Antibody Fv designs against Modifier of suppressor tRNAs

Target, Modifier of suppressor tRNAs (residues given without a prefix): MTNVDKSHIRYLFSLVDDFLQDIKPKYIGKEVRLTHTRGYYKHIIEDVILRKGELCFKVCNYLEDGTYAGSQMVHDDKIIWMNIE

Starting Fv (heavy chain H: and light chain L:, each numbered sequentially): VH: EVQLVESGGGLVQPGGSLRLSCAASGFTFSDSEMNWVRQAPGKGLEWVGEIFDESIDYTTHYAESVKGRFTISRDDSKNSLYLQMNSLKTEDTAVYYCAREVWTQRGELYYPSGFDPWGQGTTVTVSS VL: DIVMTQTPLSLSVTPGQPASISCKSSQSLLNSDGINDLNWVLQKPGQSPQRLIYEASNRASGVPDRFSGSGSGTDFTLKISRVEAEDVGVYYCMQGFTMPTFGQGTKLEIK

Predicted complex (target, then binder):
Amino acid sequence: MTNVDKSHIRYLFSLVDDFLQDIKPKYIGKEVRLTHTRGYYKHIIEDVILRKGELCFKVCNYLEDGTYAGSQMVHDDKIIWMNIE
Amino acid sequence: EVQLVESGGGLVQPGGSLRLSCAASGFTFSDSEMNWVRQAPGKGLEWVGEIFDESIDYTTHYAESVKGRFTISRDDSKNSLYLQMNSLKTEDTAVYYCAREVWTQRGELYYPSGFDPWGQGTTVTVSS
Amino acid sequence: DIVMTQTPLSLSVTPGQPASISCKSSQSLLNSDGINDLNWVLQKPGQSPQRLIYEASNRASGVPDRFSGSGSGTDFTLKISRVEAEDVGVYYCMQGFTMPTFGQGTKLEIK
């Protein structure tokens, strides 16, 4: 990497950060279904990150009474979007 | 020809550590959700924990009885599942099985459908 | 954790006669899609466990049709219409609704 590459790389990361900041409100708090799902969980998106060039979502699981029941990071192809076509 | 073969069992003292391995063949291991299940002598089956595939960030879950002492990991390039057991207790004496969870596809959704296959088991004895 | 309770814990059956095993869960296993995440597992003497029934009522591949599962919610039943000598072993119910848990097992013996 040369000095020129370093400045371009910093700019690229700033664009990624801006992109994530812009899209987070679209997803955080949304109820979704997972392609691979256990039982009677309500699944809520609580975070989104970029990993290896793809969006990954932190999905938290809740029981019917609101009790937290764990979370998983999932790829977007594992999410069934209830309100988005 | 779908197979799971556990290894690494043995005799260990209380407080000791042991690492179990499970070699997989005949299926796409890297796409599979994997489990450890144990059976104490003369007792029933007890689920130990699970590990998901890369698309779910290798997420793990553990039974309360082993949480904080056991760690499940995998190496998809070697088709291998691992169980690291630390701070072993006499109550951990059991035959340890690895098992693949089957997921039945219904449209775009998959539903957990039990374990198949199971390995042949490896015996862990925790004794002074 | 969901507690799974089997009855009876031991069963002795004359060959050719039916057998029935009950499994009760501490919580409903019926998901929002109408599927019960209840499995039956058989461990024959000296063998590893094997998958028998999934989703309460579906036979795994290679399982004879004399085995049937039924029930929904919290109450489930495994039936063997005509017990054969090869059916000897311990039967476990297992829930996959949350992190898996097993019943205590039911030992099936031939009289």
């Amino acid at each position: 990497m040369t000095n020129v590459d370093k400045s371009h790389i910093r700019y690229l990361f700033s664009l990624v950060d801006d992109f994530l900041q812009d899209i987070k409100p679209k997803y955080i708090g949304k109820e979704v279904r997972l392609t691979h799902t256990r039982g009677y969980y309500k699944h809520i998106i609580e975070d989104v990150i970029l990993r290896k060039g793809e969006l990954c979502f932190k999905v938290c699981n809740y029981l019917e009474d609101g009790t937290y029941a764990g979370s998983q990071m999932v790829h977007d192809d594992k999410i069934i979007w209830m309100n988005i076509e | 020809e779908v197979q799971l073969v556990e290894s690494g069992g043995g005799l260990v003292q209380p407080g000791g550590s042991l690492r179990l391995s499970c070699a997989a063949s005949g299926f796409t291991f890297s796409d599979s959700e994997m489990n450890w299940v144990r059976q104490a002598p003369g007792k029933g089956l007890e689920w130990v924990g699970e590990i998901f595939d890369e698309s779910i960030d290798y997420t793990t879950h553990y039974a309360e009885s082993v949480k904080g002492r056991f760690t499940i990991s995998r190496d998809d390039s070697k088709n291998s599942l691992y169980l690291q057991m630390n701070s072993l207790k006499t109550e951990d004496t059991a035959v340890y099985y690895c098992a693949r969870e089957v997921w039945t596809q219904r449209g775009e959704l998959y539903y957990p459908s039990g374990f198949d296959p199971w390995g042949q088991g490896t015996t862990v004895t925790v004794s002074s | 954790d969901i507690v799974m309770t089997q009855t009876p814990l031991s069963l002795s059956v004359t060959p050719g006669q039916p057998a029935s095993i009950s499994c009760k869960s501490s919580q409903s296993l019926l998901n929002s899609d109408g599927i019960n995440d209840l499995n039956w597992v058989l461990q024959k003497p000296g063998q590893s466990p094997q998958r028998l029934i999934y989703e309460a009522s579906n036979r795994a591949s290679g399982v004879p049709d004399r085995f049937s599962g039924s029930g929904s919610g919290t109450d489930f039943t495994l039936k063997i219409s005509r017990v054969e000598a090869e059916d000897v072993g311990v039967y476990y119910c297992m829930q996959g609704f949350t992190m898996p848990t097993f019943g205590q097992g039911t030992k099936l013996e031939i009289k």

Every structure and effect described here came from computational prediction, and none was confirmed by experiment.

1. For asparagine in place of H:Tyr110, predicted binding was steady, and the starting Fv remained the running best. The tyrosine, in CDR-H3, had lain against Thr35 and His36 and made a backbone-to-backbone hydrogen bond with Thr35. Asparagine kept that bond, still rested against His36, and added hydrogen bonds to His36 and the Thr35 backbone. Polar contacts apparently could stand in for the ring.

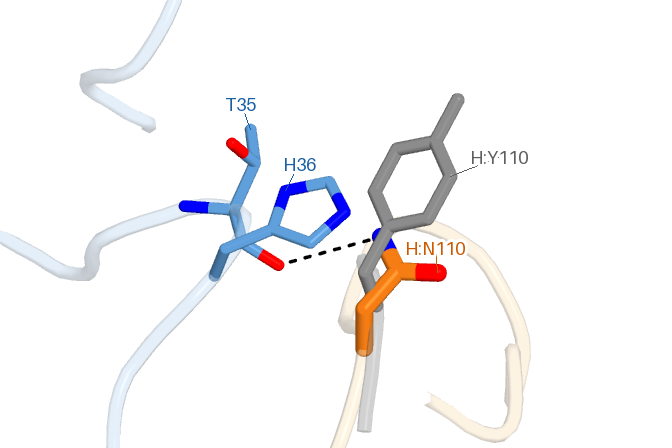
Asparagine (orange) in place of H:Tyr110 (gray), with target residues Thr35 and His36 (blue). Here and below, any dashes link polar atoms that lie close in one sampled model; the text goes by what most predictions agree on, which may be fewer bonds.

2. Glycine in place of H:Pro112, with valine in place of L:Phe97, was worth a look because it impaired predicted binding. The CDR-H3 proline had grazed Thr37 and Arg38, while the CDR-L3 phenylalanine had covered Gly39 and Tyr40 and shared a backbone hydrogen bond with Gly39. The edited Fv could not be placed reliably on the target, so there were no new contacts to interpret. Neither edit could be blamed alone, and both were dropped.

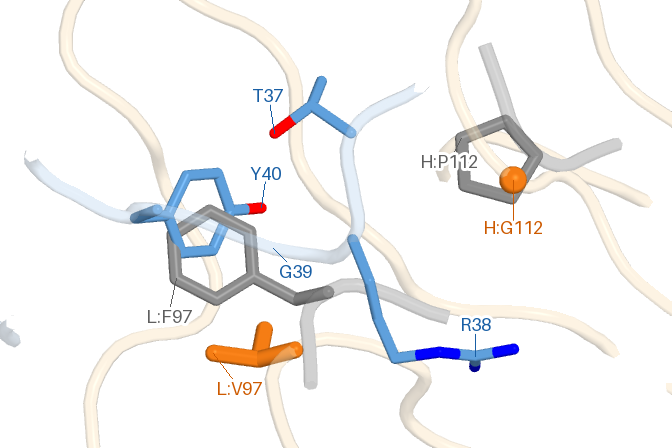
Glycine in place of H:Pro112 and valine in place of L:Phe97, with Thr37, Arg38, Gly39 and Tyr40.

3. The design with glutamate in place of L:Asp33 looked like a wash in the prediction and was not kept. Either acid at this CDR-L1 position formed a salt bridge with Arg33, suggesting room for the longer side chain. Elsewhere, H:Tyr110 gained a backbone hydrogen bond to Thr37, while L:Asn31 lost its packing with Gly39 and L:Pro100 with Arg38.

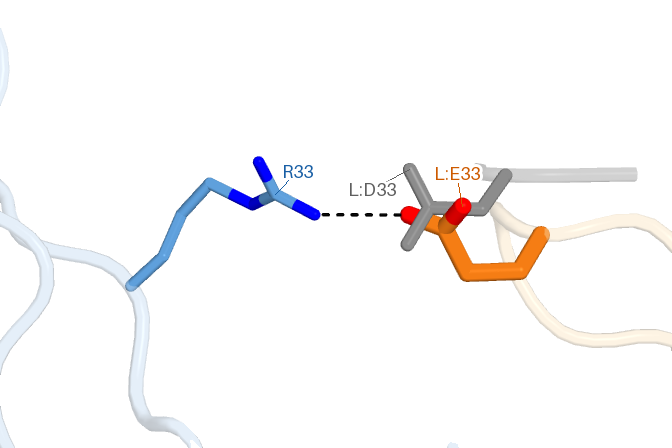
Glutamate in place of L:Asp33, with Arg33.

4. For serine in place of H:Ile56, predicted binding was far higher, and this design became the running best. The CDR-H2 isoleucine had sat against Gln72 and Val74. Serine instead hydrogen-bonded to Lys78, which also gained a salt bridge from H:Asp53. A small polar residue probably let the loop engage this lysine better. The gain came despite lost salt bridges from H:Glu33 to Arg38 and H:Glu54 to Lys52, and lost packing between L:Asn31 and Gly39.

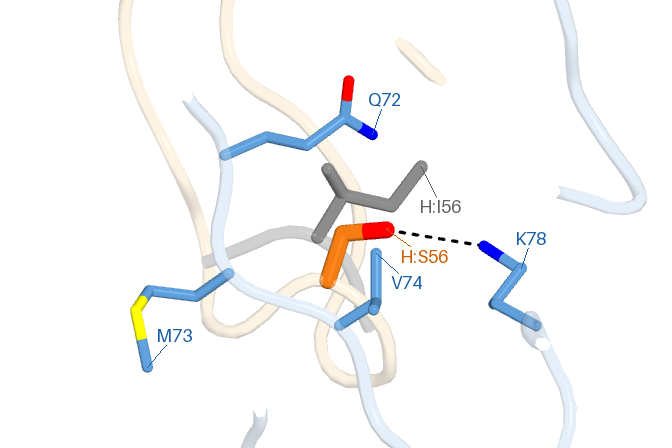
Serine in place of H:Ile56, with Gln72, Met73, Val74 and Lys78.

5. Leucine in place of H:Asp53 was notable because it sharply impaired predicted binding, and it was dropped. The CDR-H2 aspartate had paired with Lys78, whereas leucine found no lasting contact. H:Ser55 also lost its packing with Lys78, and H:Asp57 with Cys56, although the bridge from H:Glu54 to Lys52 returned. Removing a countercharge from Lys78 was the likely cost.

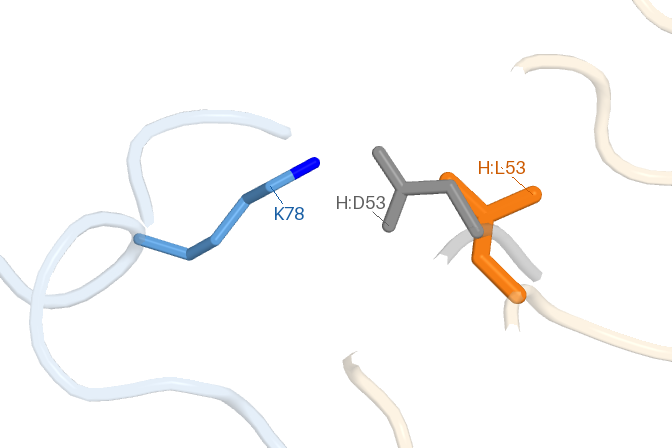
Leucine in place of H:Asp53, with Lys78.

6. With threonine in place of H:Phe52 and tyrosine in place of H:Asp53, both in CDR-H2, the design looked like a step backward in the prediction and was set aside. The phenylalanine had brushed Gln72, and threonine made no consistent contact. Tyrosine leaned against Lys78 without replacing the salt bridge, while H:Glu33 paired with Arg38 again. This fitted a preference for an acid at H:53, though the threonine may have contributed.

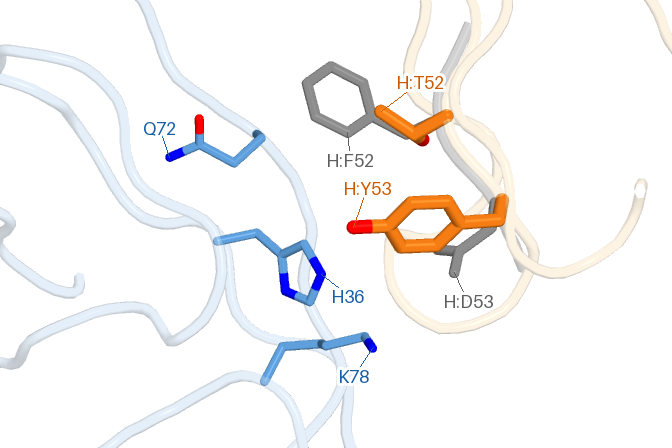
Threonine in place of H:Phe52 and tyrosine in place of H:Asp53, with His36, Gln72 and Lys78.

7. For asparagine in place of H:Tyr111, predicted binding was lower, and the running best stood. The CDR-H3 tyrosine had only skimmed Thr37, and asparagine held no stable contact. The light chain gained packing with Arg38 and Tyr40, but H:Thr59 and H:His61 lost hydrogen bonds to the backbones of Met73 and Ser71, and H:Asp57 came away from Cys56. The cost may therefore have arisen indirectly, along the target's strands.

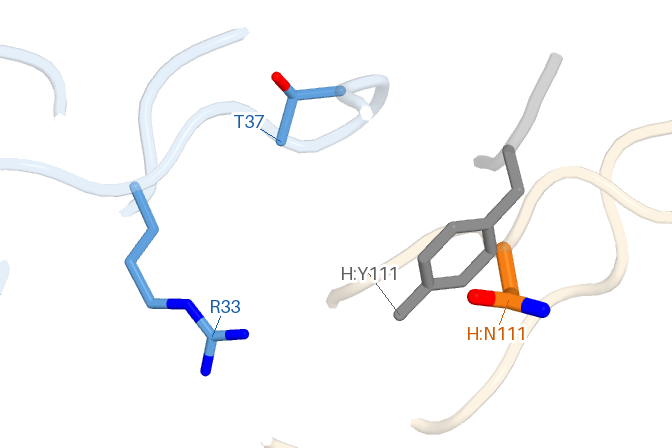
Asparagine in place of H:Tyr111, with Arg33 and Thr37.

8. Methionine in place of H:Ser55, with tyrosine in place of H:Glu101, merited a look because it weakened modelled binding. In CDR-H2, methionine kept the backbone hydrogen bond with His75 and extended the packing to Asp77, but gave up serine's hydrogen bond to Lys78. In CDR-H3, tyrosine lay against Arg38 where glutamate had formed a salt bridge. Either polar loss could have mattered, even though H:Glu33 and H:Glu54 regained bridges to Arg38 and Lys52. Neither edit was kept.

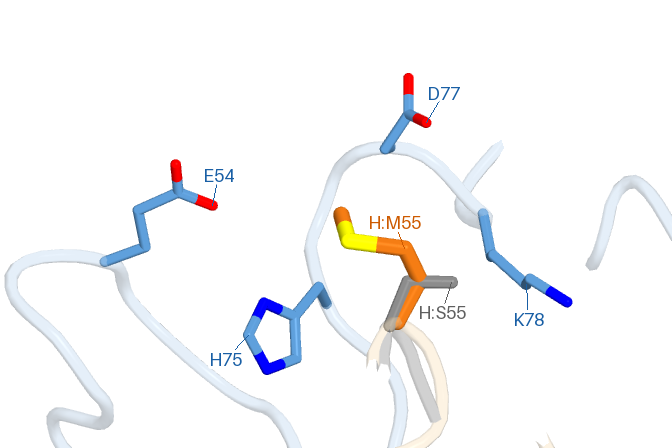
Methionine in place of H:Ser55, with the target's Glu54, His75, Asp77 and Lys78.

9. The design with serine in place of H:Glu54 looked like a step backward in predicted binding and was dropped. The edit removed a negative charge from CDR-H2, but both side chains merely grazed His75 and no other contact changed. The contacts did not explain the result.

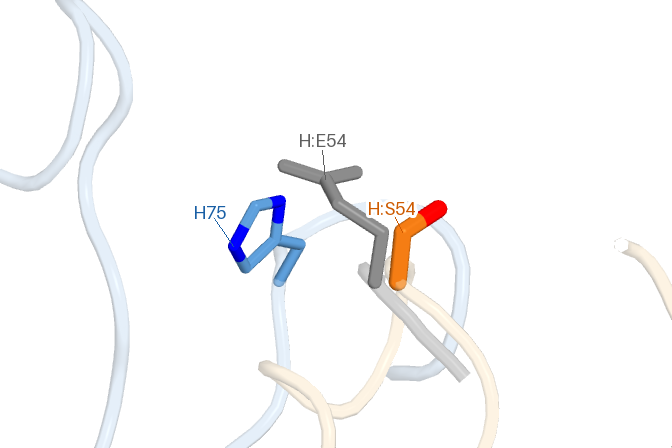
Serine in place of H:Glu54, with His75.

10. For glutamine in place of L:Phe97, predicted binding was far lower, so the phenylalanine stayed. It had rested on Gly39, with a hydrogen bond joining their backbones. Glutamine lost both interactions and only brushed the stretch from Arg38 to Tyr41, and renewed packing of L:Asn31 with Gly39 did not compensate. Glycine leaves its backbone exposed, and a flat ring probably covered that surface better than a flexible polar chain.

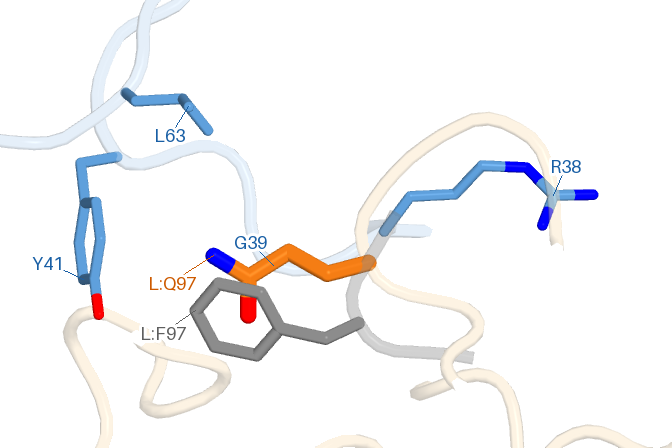
Glutamine in place of L:Phe97, with Arg38, Gly39, Tyr41 and Leu63.

11. Tyrosine in place of H:Glu33 was worth a look because it improved predicted binding, and it joined H:Ser56 in the running best. The CDR-H1 glutamate had by now been forming a salt bridge with Lys78. Tyrosine held that lysine through a hydrogen bond and also lay against His36, while H:Phe52 settled onto Gln72. A ring with a polar tip apparently served both the target's loop and its helical lysine.

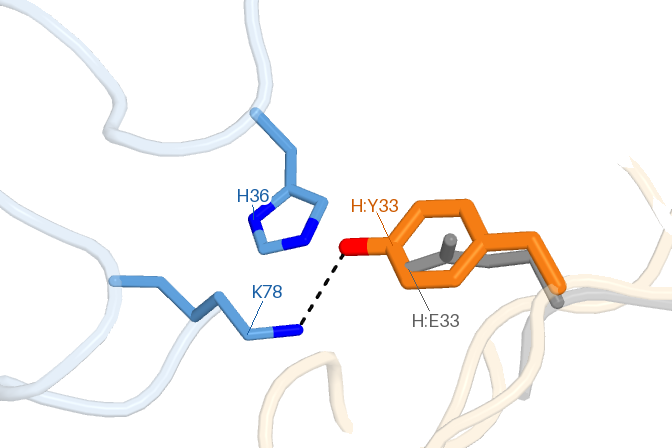
Tyrosine in place of H:Glu33, with His36 and Lys78.

12. With glycine in place of H:Leu109 and lysine in place of L:Asn58, the design looked like a wash in the prediction, and neither edit was kept. The CDR-H3 leucine had nestled against Arg33, Thr35 and Ile80, whereas glycine scarcely reached Thr35 and Ile80. H:Trp103 gained packing with Thr37, perhaps offsetting the loss. Neither residue at the CDR-L2 position made lasting contact with the target.

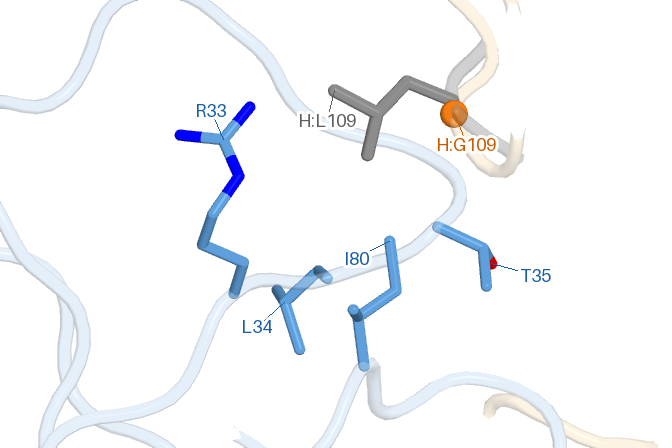
Glycine in place of H:Leu109, with Arg33, Leu34, Thr35 and Ile80.

13. For glutamine in place of H:Asp57 and serine in place of L:Asn31, predicted binding was steady, and the running best stood. In CDR-H2, glutamine exchanged the salt bridge with Arg51 for hydrogen bonds to Arg51 and His75, and lay against Cys56 as well as Met73. In CDR-L1, serine lost only faint contact with Arg38 and Gly39. A neutral hydrogen-bonding partner seemed sufficient for Arg51, at least in this combination.

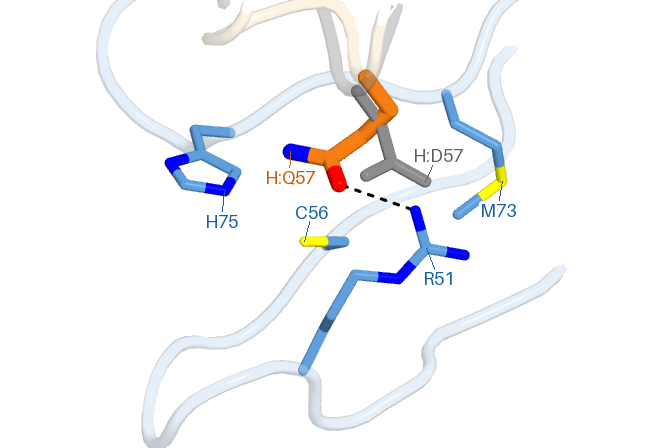
Glutamine in place of H:Asp57, with Arg51, Cys56, Met73 and His75.

14. Leucine in place of H:Glu54 was notable because it did not move predicted binding, and it was not kept. Like glutamate, leucine just skimmed His75, while neighbouring H:Ser55 lost its hydrogen bond to Lys78. The charge thus seemed dispensable here. Serine had fared worse in an earlier background, and the contacts did not show why.

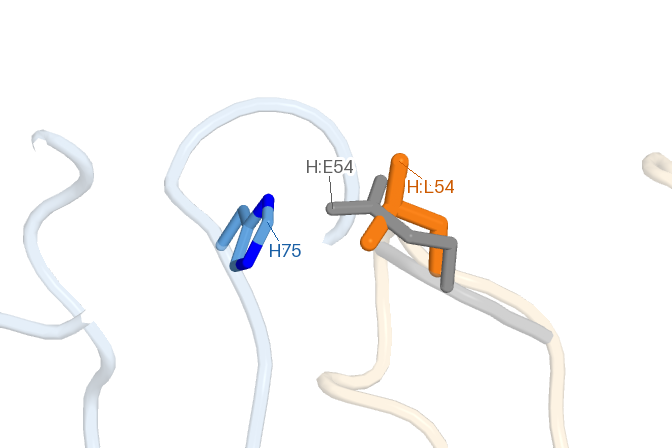
Leucine in place of H:Glu54, with His75.

15. With methionine in place of H:Glu101 and phenylalanine in place of L:Asp37, the design looked like an improvement in predicted binding, and both edits entered the running best. Methionine gave up the salt bridge and only grazed Arg38, which also lost its hydrogen bond from the L:Gly96 backbone. In CDR-L1, where aspartate had no longer held a stable contact, phenylalanine covered Arg38 and Gly39. Aromatic rings suit arginine's flat charged group, so this packing may have outweighed the polar losses, but neither edit was tested alone.

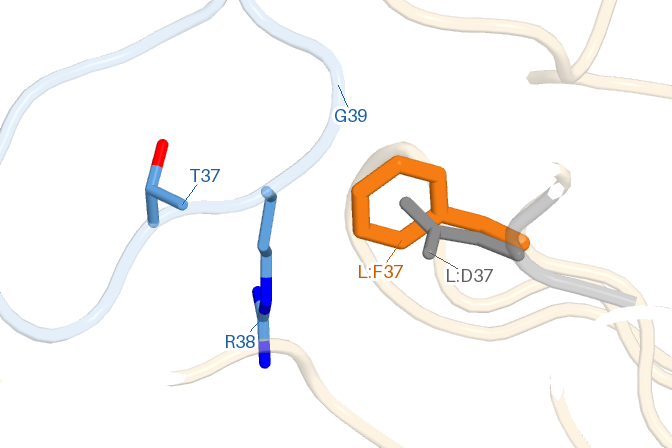
Phenylalanine in place of L:Asp37, with Thr37, Arg38 and Gly39.

16. For isoleucine in place of H:Pro112, modelled binding was steady, and the proline stayed. Both residues sat against Arg38. Isoleucine, which has the backbone NH that proline lacks, added a backbone hydrogen bond with Thr37. L:Thr98 gained a backbone hydrogen bond to Arg38, while H:Phe52 came away from Gln72, and these changes apparently balanced out.

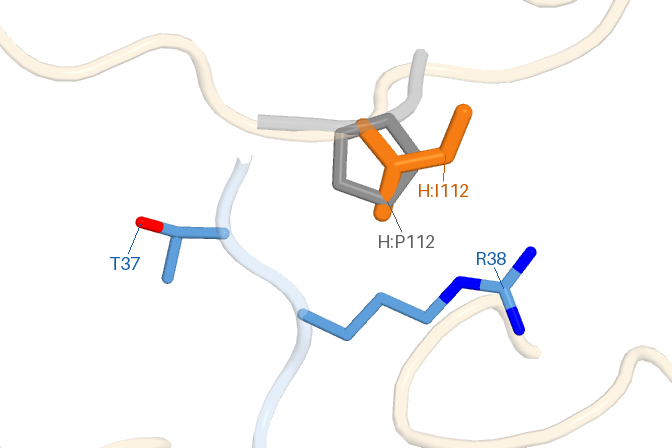
Isoleucine in place of H:Pro112, with Thr37 and Arg38.

17. Threonine in place of H:Tyr111 merited a look because it left predicted binding about level, and it was not carried forward. Tyrosine had by now rested against Thr37, which threonine hardly reached, and H:Leu109 lost its packing with Thr35. The ring seemed unnecessary in this background, so the earlier setback with asparagine may have reflected that particular side chain or its different surroundings.

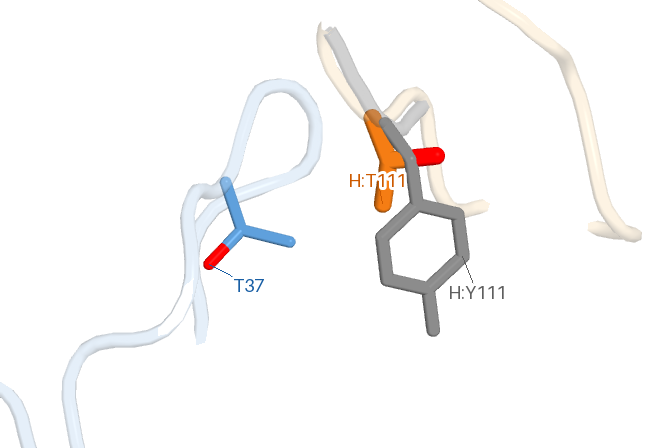
Threonine in place of H:Tyr111, with Thr37.

18. The design with threonine in place of H:Tyr110 looked like a wash in the prediction and was not kept. Threonine lost the ring's packing with Thr35 and His36, but preserved the backbone pairing with Thr35 and Thr37 and added a hydrogen bond to the Thr35 backbone. H:Leu109 shifted from Thr35 to Thr37, and H:Ser55 lost its packing with Lys78. As with asparagine, the main chain appeared to matter more than the side chain.

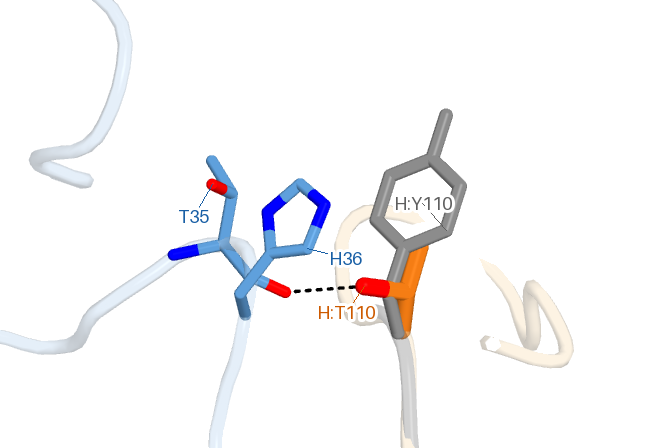
Threonine in place of H:Tyr110, with Thr35 and His36.

The overall best was design 15, which carried H:Tyr33, H:Ser56, H:Met101 and L:Phe37. It was predicted to bind far better than the starting Fv, and its interface was modelled with confidence.

Its sequence: VH: EVQLVESGGGLVQPGGSLRLSCAASGFTFSDSYMNWVRQAPGKGLEWVGEIFDESSDYTTHYAESVKGRFTISRDDSKNSLYLQMNSLKTEDTAVYYCARMVWTQRGELYYPSGFDPWGQGTTVTVSS VL: DIVMTQTPLSLSVTPGQPASISCKSSQSLLNSDGINFLNWVLQKPGQSPQRLIYEASNRASGVPDRFSGSGSGTDFTLKISRVEAEDVGVYYCMQGFTMPTFGQGTKLEIK

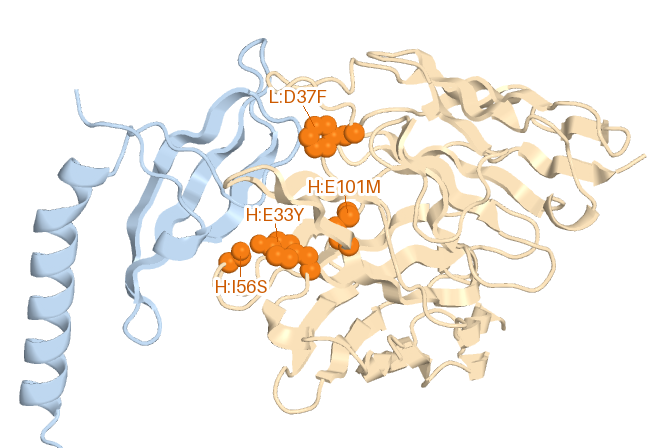
The whole final complex, with the target pale blue, the binder pale orange and side chains that differ from the start as orange spheres.

The predictions favored a binder that engaged both Lys78 and the loop from Thr35 to Tyr40. Around Lys78, they favored an acid at H:53, a small polar residue at H:56 and a tyrosine at H:33 that also reached His36. Nearby, H:Ser55, H:Thr59 and H:His61 hydrogen-bonded to the target's backbone, and Arg51 accepted an acid or an amide at H:57.

Along the loop, they favored phenylalanine at L:97 over Gly39, and phenylalanine at L:37 together with methionine at H:101 beside Arg38, which kept its salt bridge with H:Glu50. Either acid at L:33 suited Arg33. H:110 tolerated smaller polar side chains that preserved its backbone pairing, and edits from H:109 to H:112 brought no predicted gain.

The clearest things to avoid were a hydrophobic residue in place of the H:53 acid and a flexible polar residue in place of the L:97 ring. Serine at H:54 and asparagine at H:111 were also disfavored, for less clear reasons.